Client: What surface of the target does this binder cover?

Consultant: A mostly helical face of an ArsR-family DNA-binding transcriptional regulator from the Rhizobium/Agrobacterium group, running from an acidic helix across a central helix to arginine-bearing strands. The structures are computer models and the binding effects are predicted from them, so nothing here is measured.

Client: Here is the target: MYSDETTEDDRLIYHADLLSQLSNPKRLEVCIYLSDHEEDVNSLAKKLGISQSALSQHLTRLYHSGIVKVRRQAQFRYYTCDHPGVLRILKTLSEVFDPDMDKSESKVTDSALHDKS

And the starting 88-residue minibinder: SLEAEVRAKEKELLGQAKNKKEKEFIRKLFKVFLDYIQAGGADEDAFYDSVAKVLEAYDRVVDPELVQRAVAFLRRAYYKLLKAKYRQ

A model of the two together, with the target as the first chain:
């Protein structure tokens, strides 16, 4: 039910917060990686080249905002990003707002978009 | 008020806590959020750093369902705080 005034404001605030959390380059990198992988904190921190403490803060933000999920298996916590809206945002960023696409339009390039088959 | 809602939920969850460690968790987590409200939501980095530390300190010591209920409520309260700031 989307028609009452309180629901509209709630949606606006939710969307603004969601975008705000994604606006940090490191948190965006985390979301991109977790959209294709499930990972524990230690392994992910190593892959991203940041401390576990810094990663924990980023993951807490994403978890609190509902962007990532955590599951426990034995003594490990595994994070994943399967949020439908975030996945669509990530896909759109890569397809529509690709910096290489802008470069192609403004400069001659040897590479063209290959076939779409 | 939002502060009153948060204190009321804290009392409710304390009643659901099964042991001393769960009560400690609820009190610490809710204090972090109340401090954030009282500061007008001014320092989001400090807020999330403190939340992360509480969640880590009580990992595997507190029933995951209690954690989920607490976090779900605080998420809703957080959005109410953002909405109030937007309406200013």
């Amino acid at each position: 039910m989307y028609s009452d005034e309180t629901t509209e404001d709630d949606r606006l605030i939710y969307h603004a917060d969601l975008l705000s959390q994604l606006s940090n380059p490191k948190r965006l990198e985390v979301c991109i990686y977790l959209s294709d992988h499930e990972e524990d904190v230690n392994s992910l921190a190593k892959k991203l080249g940041i401390s576990q403490s810094a990663l924990s803060q980023h993951l807490t933000r994403l978890y609190h905002s509902g962007i990532v999920k955590v599951r426990r298996q034995a003594q490990f916590r595994y994070y994943t990003c399967d949020h439908p809206g975030v996945l669509r945002i990530l896909k759109t960023l890569s397809e529509v707002f690709d910096p290489d696409m802008d470069k192609s339009e403004s400069k001659v390039t040897d590479s063209a978009l290959h076939d779409k088959s | 008020s939002l502060e009153a809602e948060v204190r009321a939920k804290e009392k409710e969850l304390l009643g659901q806590a099964k042991n001393k460690k769960e009560k400690e968790f609820i009190r610490k987590l809710f204090k972090v959020f109340l401090d954030y409200i009282q500061a007008g939501g001014a320092d989001e980095d400090a807020f999330y750093d403190s939340v992360a530390k509480v969640l880590e300190a009580y990992d595997r010591v507190v029933d995951p369902e209690l954690v989920q209920r607490a976090v779900a409520f605080l998420r809703r309260a957080y959005y109410k705080l953002l909405k109030a700031k937007y309406r200013q």

Call the best design so far the parent. Does the binder gain or lose affinity with the swaps R60V and Y78A?

Consultant: It is predicted to lose affinity, so the start remains the parent. Loop residue R60 lies against target R72 and Q75, while Y78 on helix 4 hydrogen-bonds to target D17 and touches H64. The variant cannot be placed reliably, leaving no new contacts to interpret.

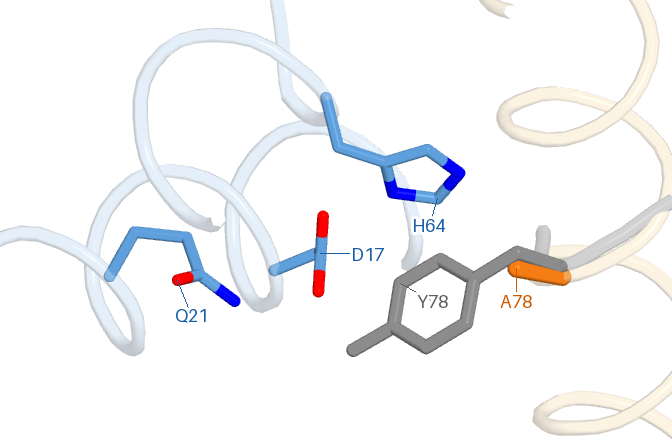
Y78A near target D17, Q21 and H64, with the old side chain gray, the new one orange and target residues blue. Each close-up shows one of several predicted models, with close polar atoms joined by dashes; the text counts only contacts that most of the models share.

Client: Is the design with D49A and V67E a stronger or weaker binder than the parent?

Consultant: Stronger, by prediction, and it becomes the parent. V67 on helix 4 has no lasting contact, whereas E67 forms salt bridges with target R72 and R77 and a hydrogen bond to Y63. A49 on helix 3 rests on target Q57, which D49 only grazes. Charge matching plausibly helps, although binder E56 loses its bridge to R77.

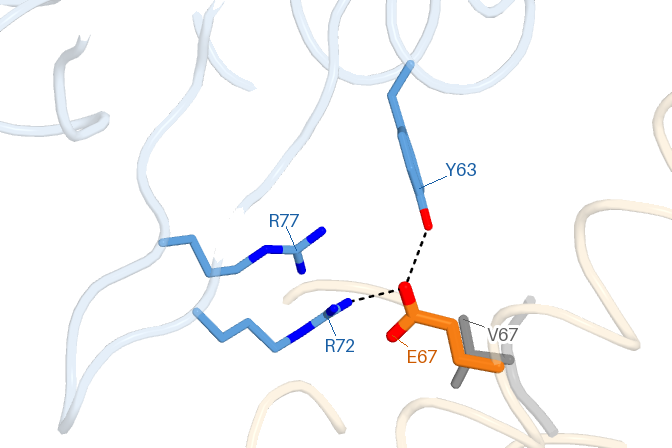
V67E with target Y63, R72 and R77.

Client: Would you expect D45H and R75H to destabilise the complex?

Consultant: Yes, it is likely destabilised. On helix 3, H45 gives up the salt bridge to target R61. On helix 4, R75 hydrogen-bonds to the target backbone at Y63 and H64, but the shorter histidine bonds only to H64. Either loss could matter.

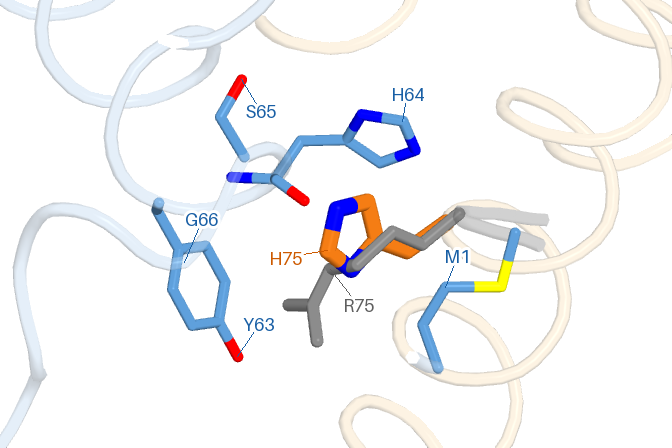
R75H beside target Y63, H64, S65 and G66.

Client: Is the design with F47Y and Y79R expected to bind less well than the parent?

Consultant: No, far better binding is predicted, and both swaps carry forward. F47 on helix 3 has no consistent partner, while Y47 touches and hydrogen-bonds to target H64. On helix 4, R79 replaces tyrosine's hydrogen bond to target D17 with a salt bridge and also bonds to the S65 backbone. These additions apparently outweigh binder Y48's lost hydrogen bond to H64.

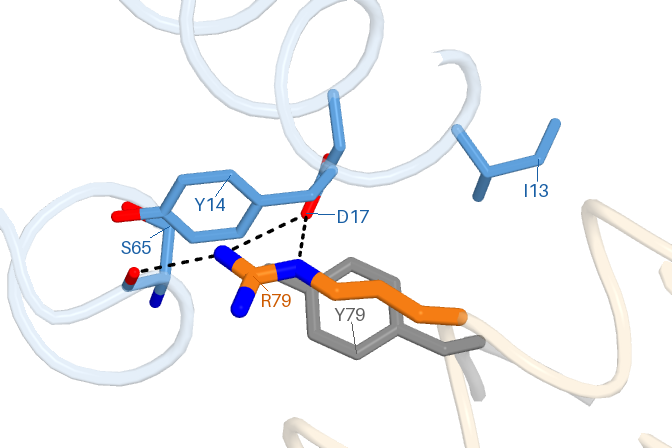
Y79R among target I13, Y14, D17 and S65.

Client: Are A52T and D59T expected to increase affinity?

Consultant: Yes, an increase is expected, making this the parent. On helix 3, A52 touches only target T60; threonine hydrogen-bonds to it and also reaches S56 and Q57. In the loop, T59 trades salt bridges with target R72 and R77 for hydrogen bonds, and binder V62 adds a backbone bond to R72. Close polar fit may matter more here than another charge.

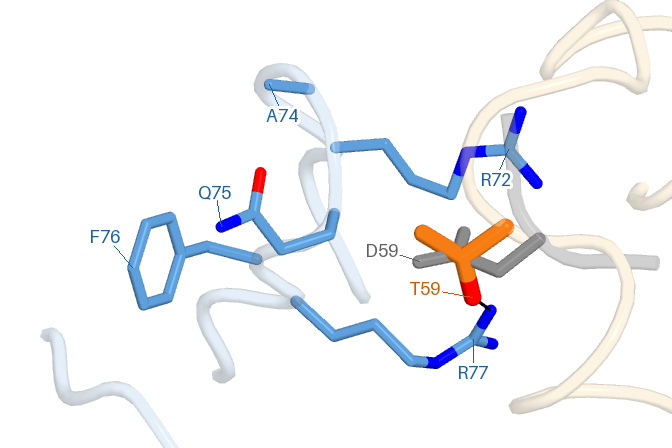
D59T with target R72, Q75 and R77.

Client: Should the design with R75K and R79M be considered a downgrade?

Consultant: Yes, a predicted downgrade. K75 stays positive but bonds to the target backbone at S65 instead of Y63 and H64. Neutral M79 touches target D17 without the salt bridge or the S65 bond. Arginine's ability to donate several hydrogen bonds may be what is missing.

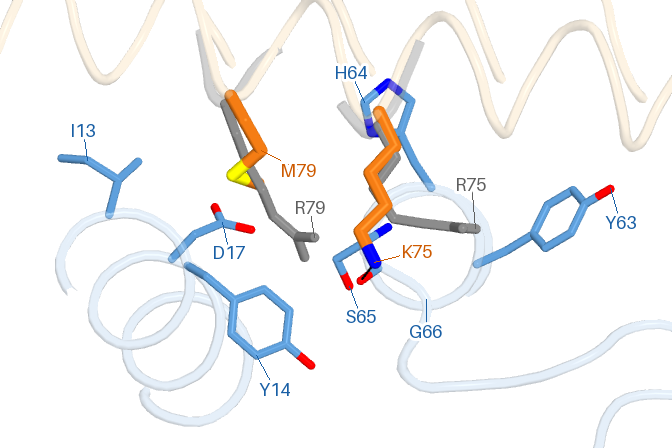
R75K and R79M near target D17, Y63, H64 and S65.

Client: Tell me whether affinity rises or falls with V51M and E56N.

Consultant: Neither; predicted affinity is about unchanged, and the parent stays. Both sit on helix 3. M51 keeps valine's contact with target T60 and adds H64, while N56 loses the hydrogen bond to target S56. The effects may cancel, or both be small.

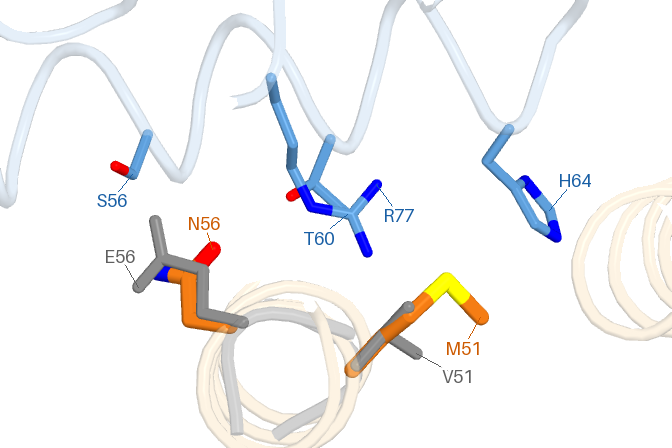
V51M and E56N with target S56, T60, H64 and R77.

Client: Do P64M and K83R make a stronger or weaker binder?

Consultant: Neither; it is modelled as on par with the parent, which stays. At the start of helix 4, methionine leans on target R72 as proline does. Farther along, R83 keeps lysine's salt bridge to target D10 and adds one to D9, with no evident benefit.

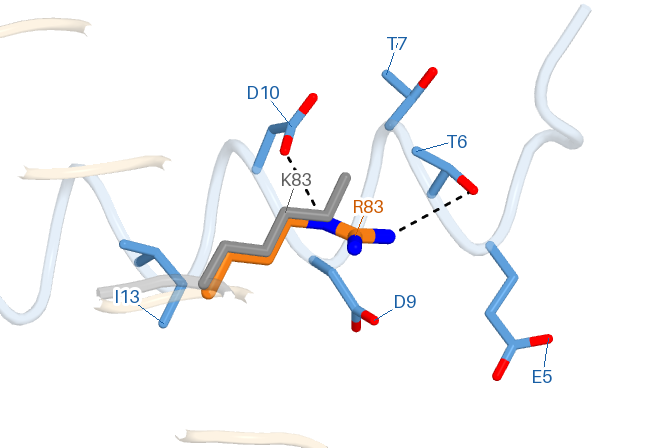
K83R near target T6, D9, D10 and I13.

Client: Would E67I and R75N destabilise the complex?

Consultant: Yes, lower stability is expected. I67 still touches target Y63 but cannot hydrogen-bond to it or pair with R72 and R77. N75 keeps the bond to the target's H64 backbone and loses the one to Y63. Both remove polar links, so the blame could be shared.

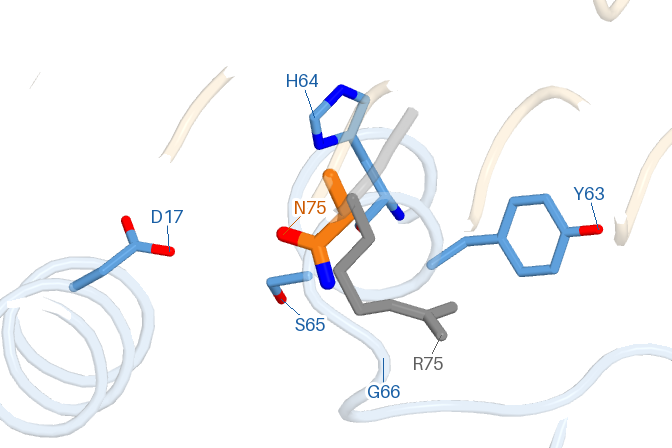
R75N beside target Y63, H64, S65 and G66.

Client: Would one expect poorer binding from T52E and R79F?

Consultant: Yes, far weaker binding is predicted. E52 hydrogen-bonds to target S56 instead of T60. F79 still lies against target I13 and Y14 but loses the D17 salt bridge and S65 bond, and binder R87 loses its bridge to target D9. A nonpolar ring probably suits this acidic patch poorly.

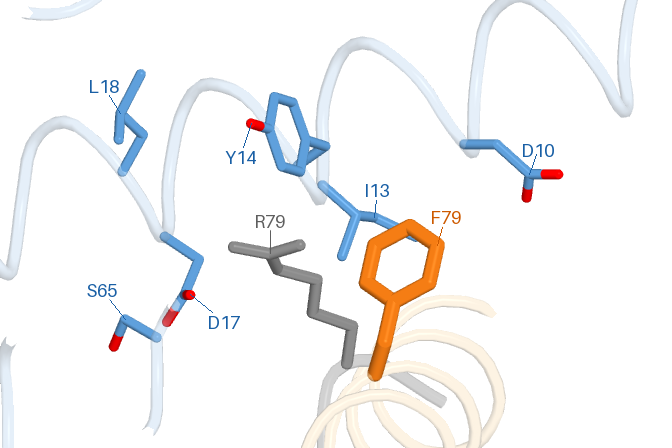
R79F among target D10, I13, Y14, D17 and S65.

Client: Are E44Y and V71M expected to raise affinity?

Consultant: No, a decrease is expected. On helix 3, E44 pairs with target R61, which tyrosine only brushes. On helix 4, M71 adds target H64 to valine's contact with Y63. The lost salt bridge is a plausible cause, though the swaps are not separated.

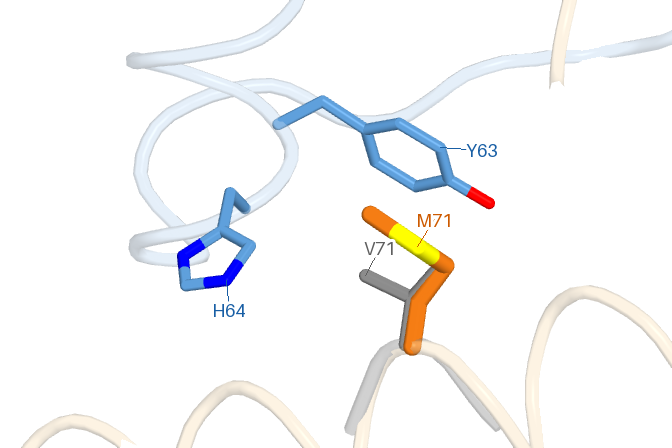
V71M with target Y63 and H64.

Client: Should we consider Y47W with Y78F a downgrade?

Consultant: Yes, according to the prediction. Both new rings still meet target H64, but W47 lacks tyrosine's hydrogen bond to it. Binder Y48 and L74 gain bonds to that histidine, so the contacts do not fully explain the decline.

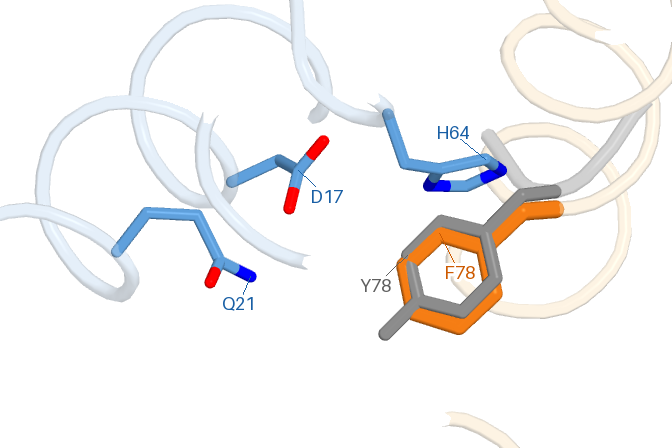
Y78F near target D17, Q21 and H64.

Client: Does the design with L74D and Y86F gain or lose affinity?

Consultant: It is predicted to lose a great deal. On the parent's helix 4, L74 hardly reaches target H64, and Y86 covers target L12 and I13. No dependable bound arrangement emerges for the variant. Replacing leucine with a charge might disturb the binder's own packing, but that is inference.

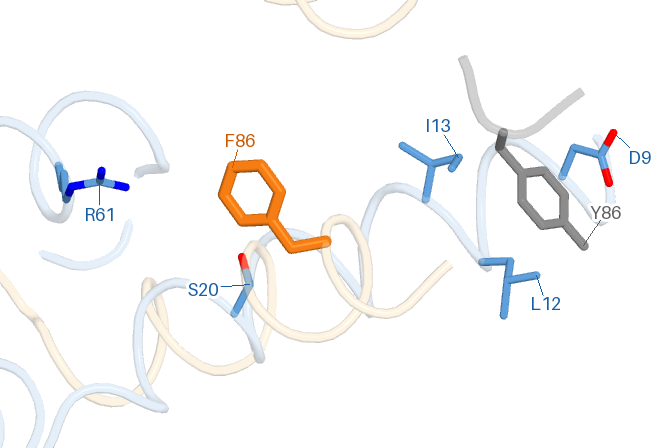
Y86F, overlaid on the parent's pose, near target D9, L12 and I13.

Client: Is the binder stronger or weaker with L55D and L74F?

Consultant: Weaker, as modelled. L55 on helix 3 rests on target Y63; aspartate instead hydrogen-bonds to target H64, while binder Y47 and Y48 lose hold of that histidine. F74 makes no persistent target contact. Disrupted packing along the target's central helix may be responsible.

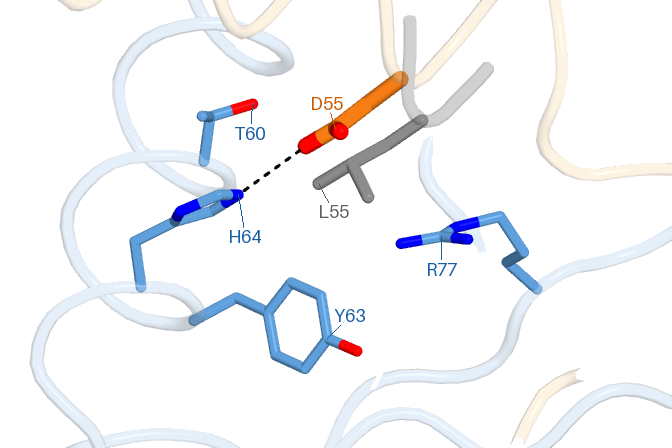
L55D with target T60, Y63, H64 and R77.

Client: Would you expect a less stable complex with E44W and R75L?

Consultant: Yes, a much less stable one is predicted. W44 forfeits the salt bridge to target R61, and L75 touches target S65 without arginine's bonds to the backbone. Binder R79 also loses its links to target D17 and S65, suggesting that the damage spreads to a neighbour.

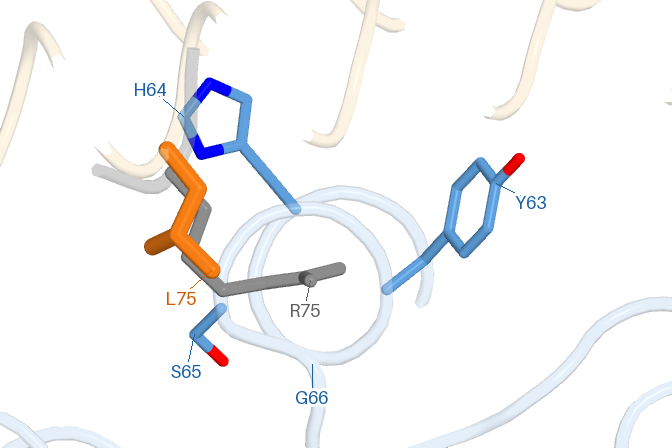
R75L beside target Y63, H64, S65 and G66.

Client: Is an increase in affinity expected from E56F and K83R?

Consultant: No, essentially no change is expected, and the parent stays. F56 exchanges a hydrogen bond to target S56 for packing against V41, S56 and R77. R83 bridges to target D10 as lysine does. Both positions again appear tolerant.

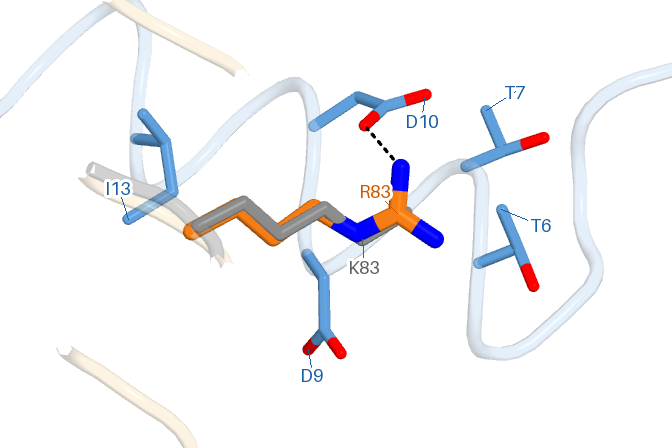
K83R with target D9, D10 and I13.

Client: Which design is best overall?

Consultant: The one carrying D49A, V67E, F47Y, Y79R, A52T and D59T. It is predicted to bind far better than the start, with a confidently modelled interface.

Its sequence is: SLEAEVRAKEKELLGQAKNKKEKEFIRKLFKVFLDYIQAGGADEDAYYASVTKVLEAYTRVVDPELEQRAVAFLRRAYRKLLKAKYRQ

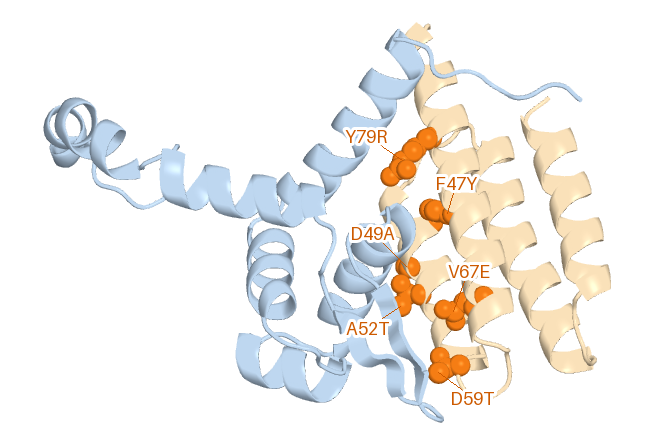
The whole final complex, with the target pale blue, the binder pale orange and side chains that differ from the start as orange spheres.

Client: What does this target want from a binder?

Consultant: Since the swaps come in pairs, individual preferences are inferred. The predictions favor matching charges: binder E67 at target R72 and R77, binder E44 and D45 at target R61, and binder R79 at target D17. They also favor arginine at binder 75 for bonding to the target backbone, and accept lysine or arginine at 83 opposite target D10.

Between those charges, they favor binder Y47 and Y78 around target H64, binder L55 against target Y63, and small polar threonines at binder 52 and 59. Binder positions 51, 56 and 64 look more forgiving. The predictions argue against replacing either arginine at 75 or 79, exchanging the acids at 44, 45 and 67 for uncharged side chains, or putting aspartate in place of the leucines at 55 and 74.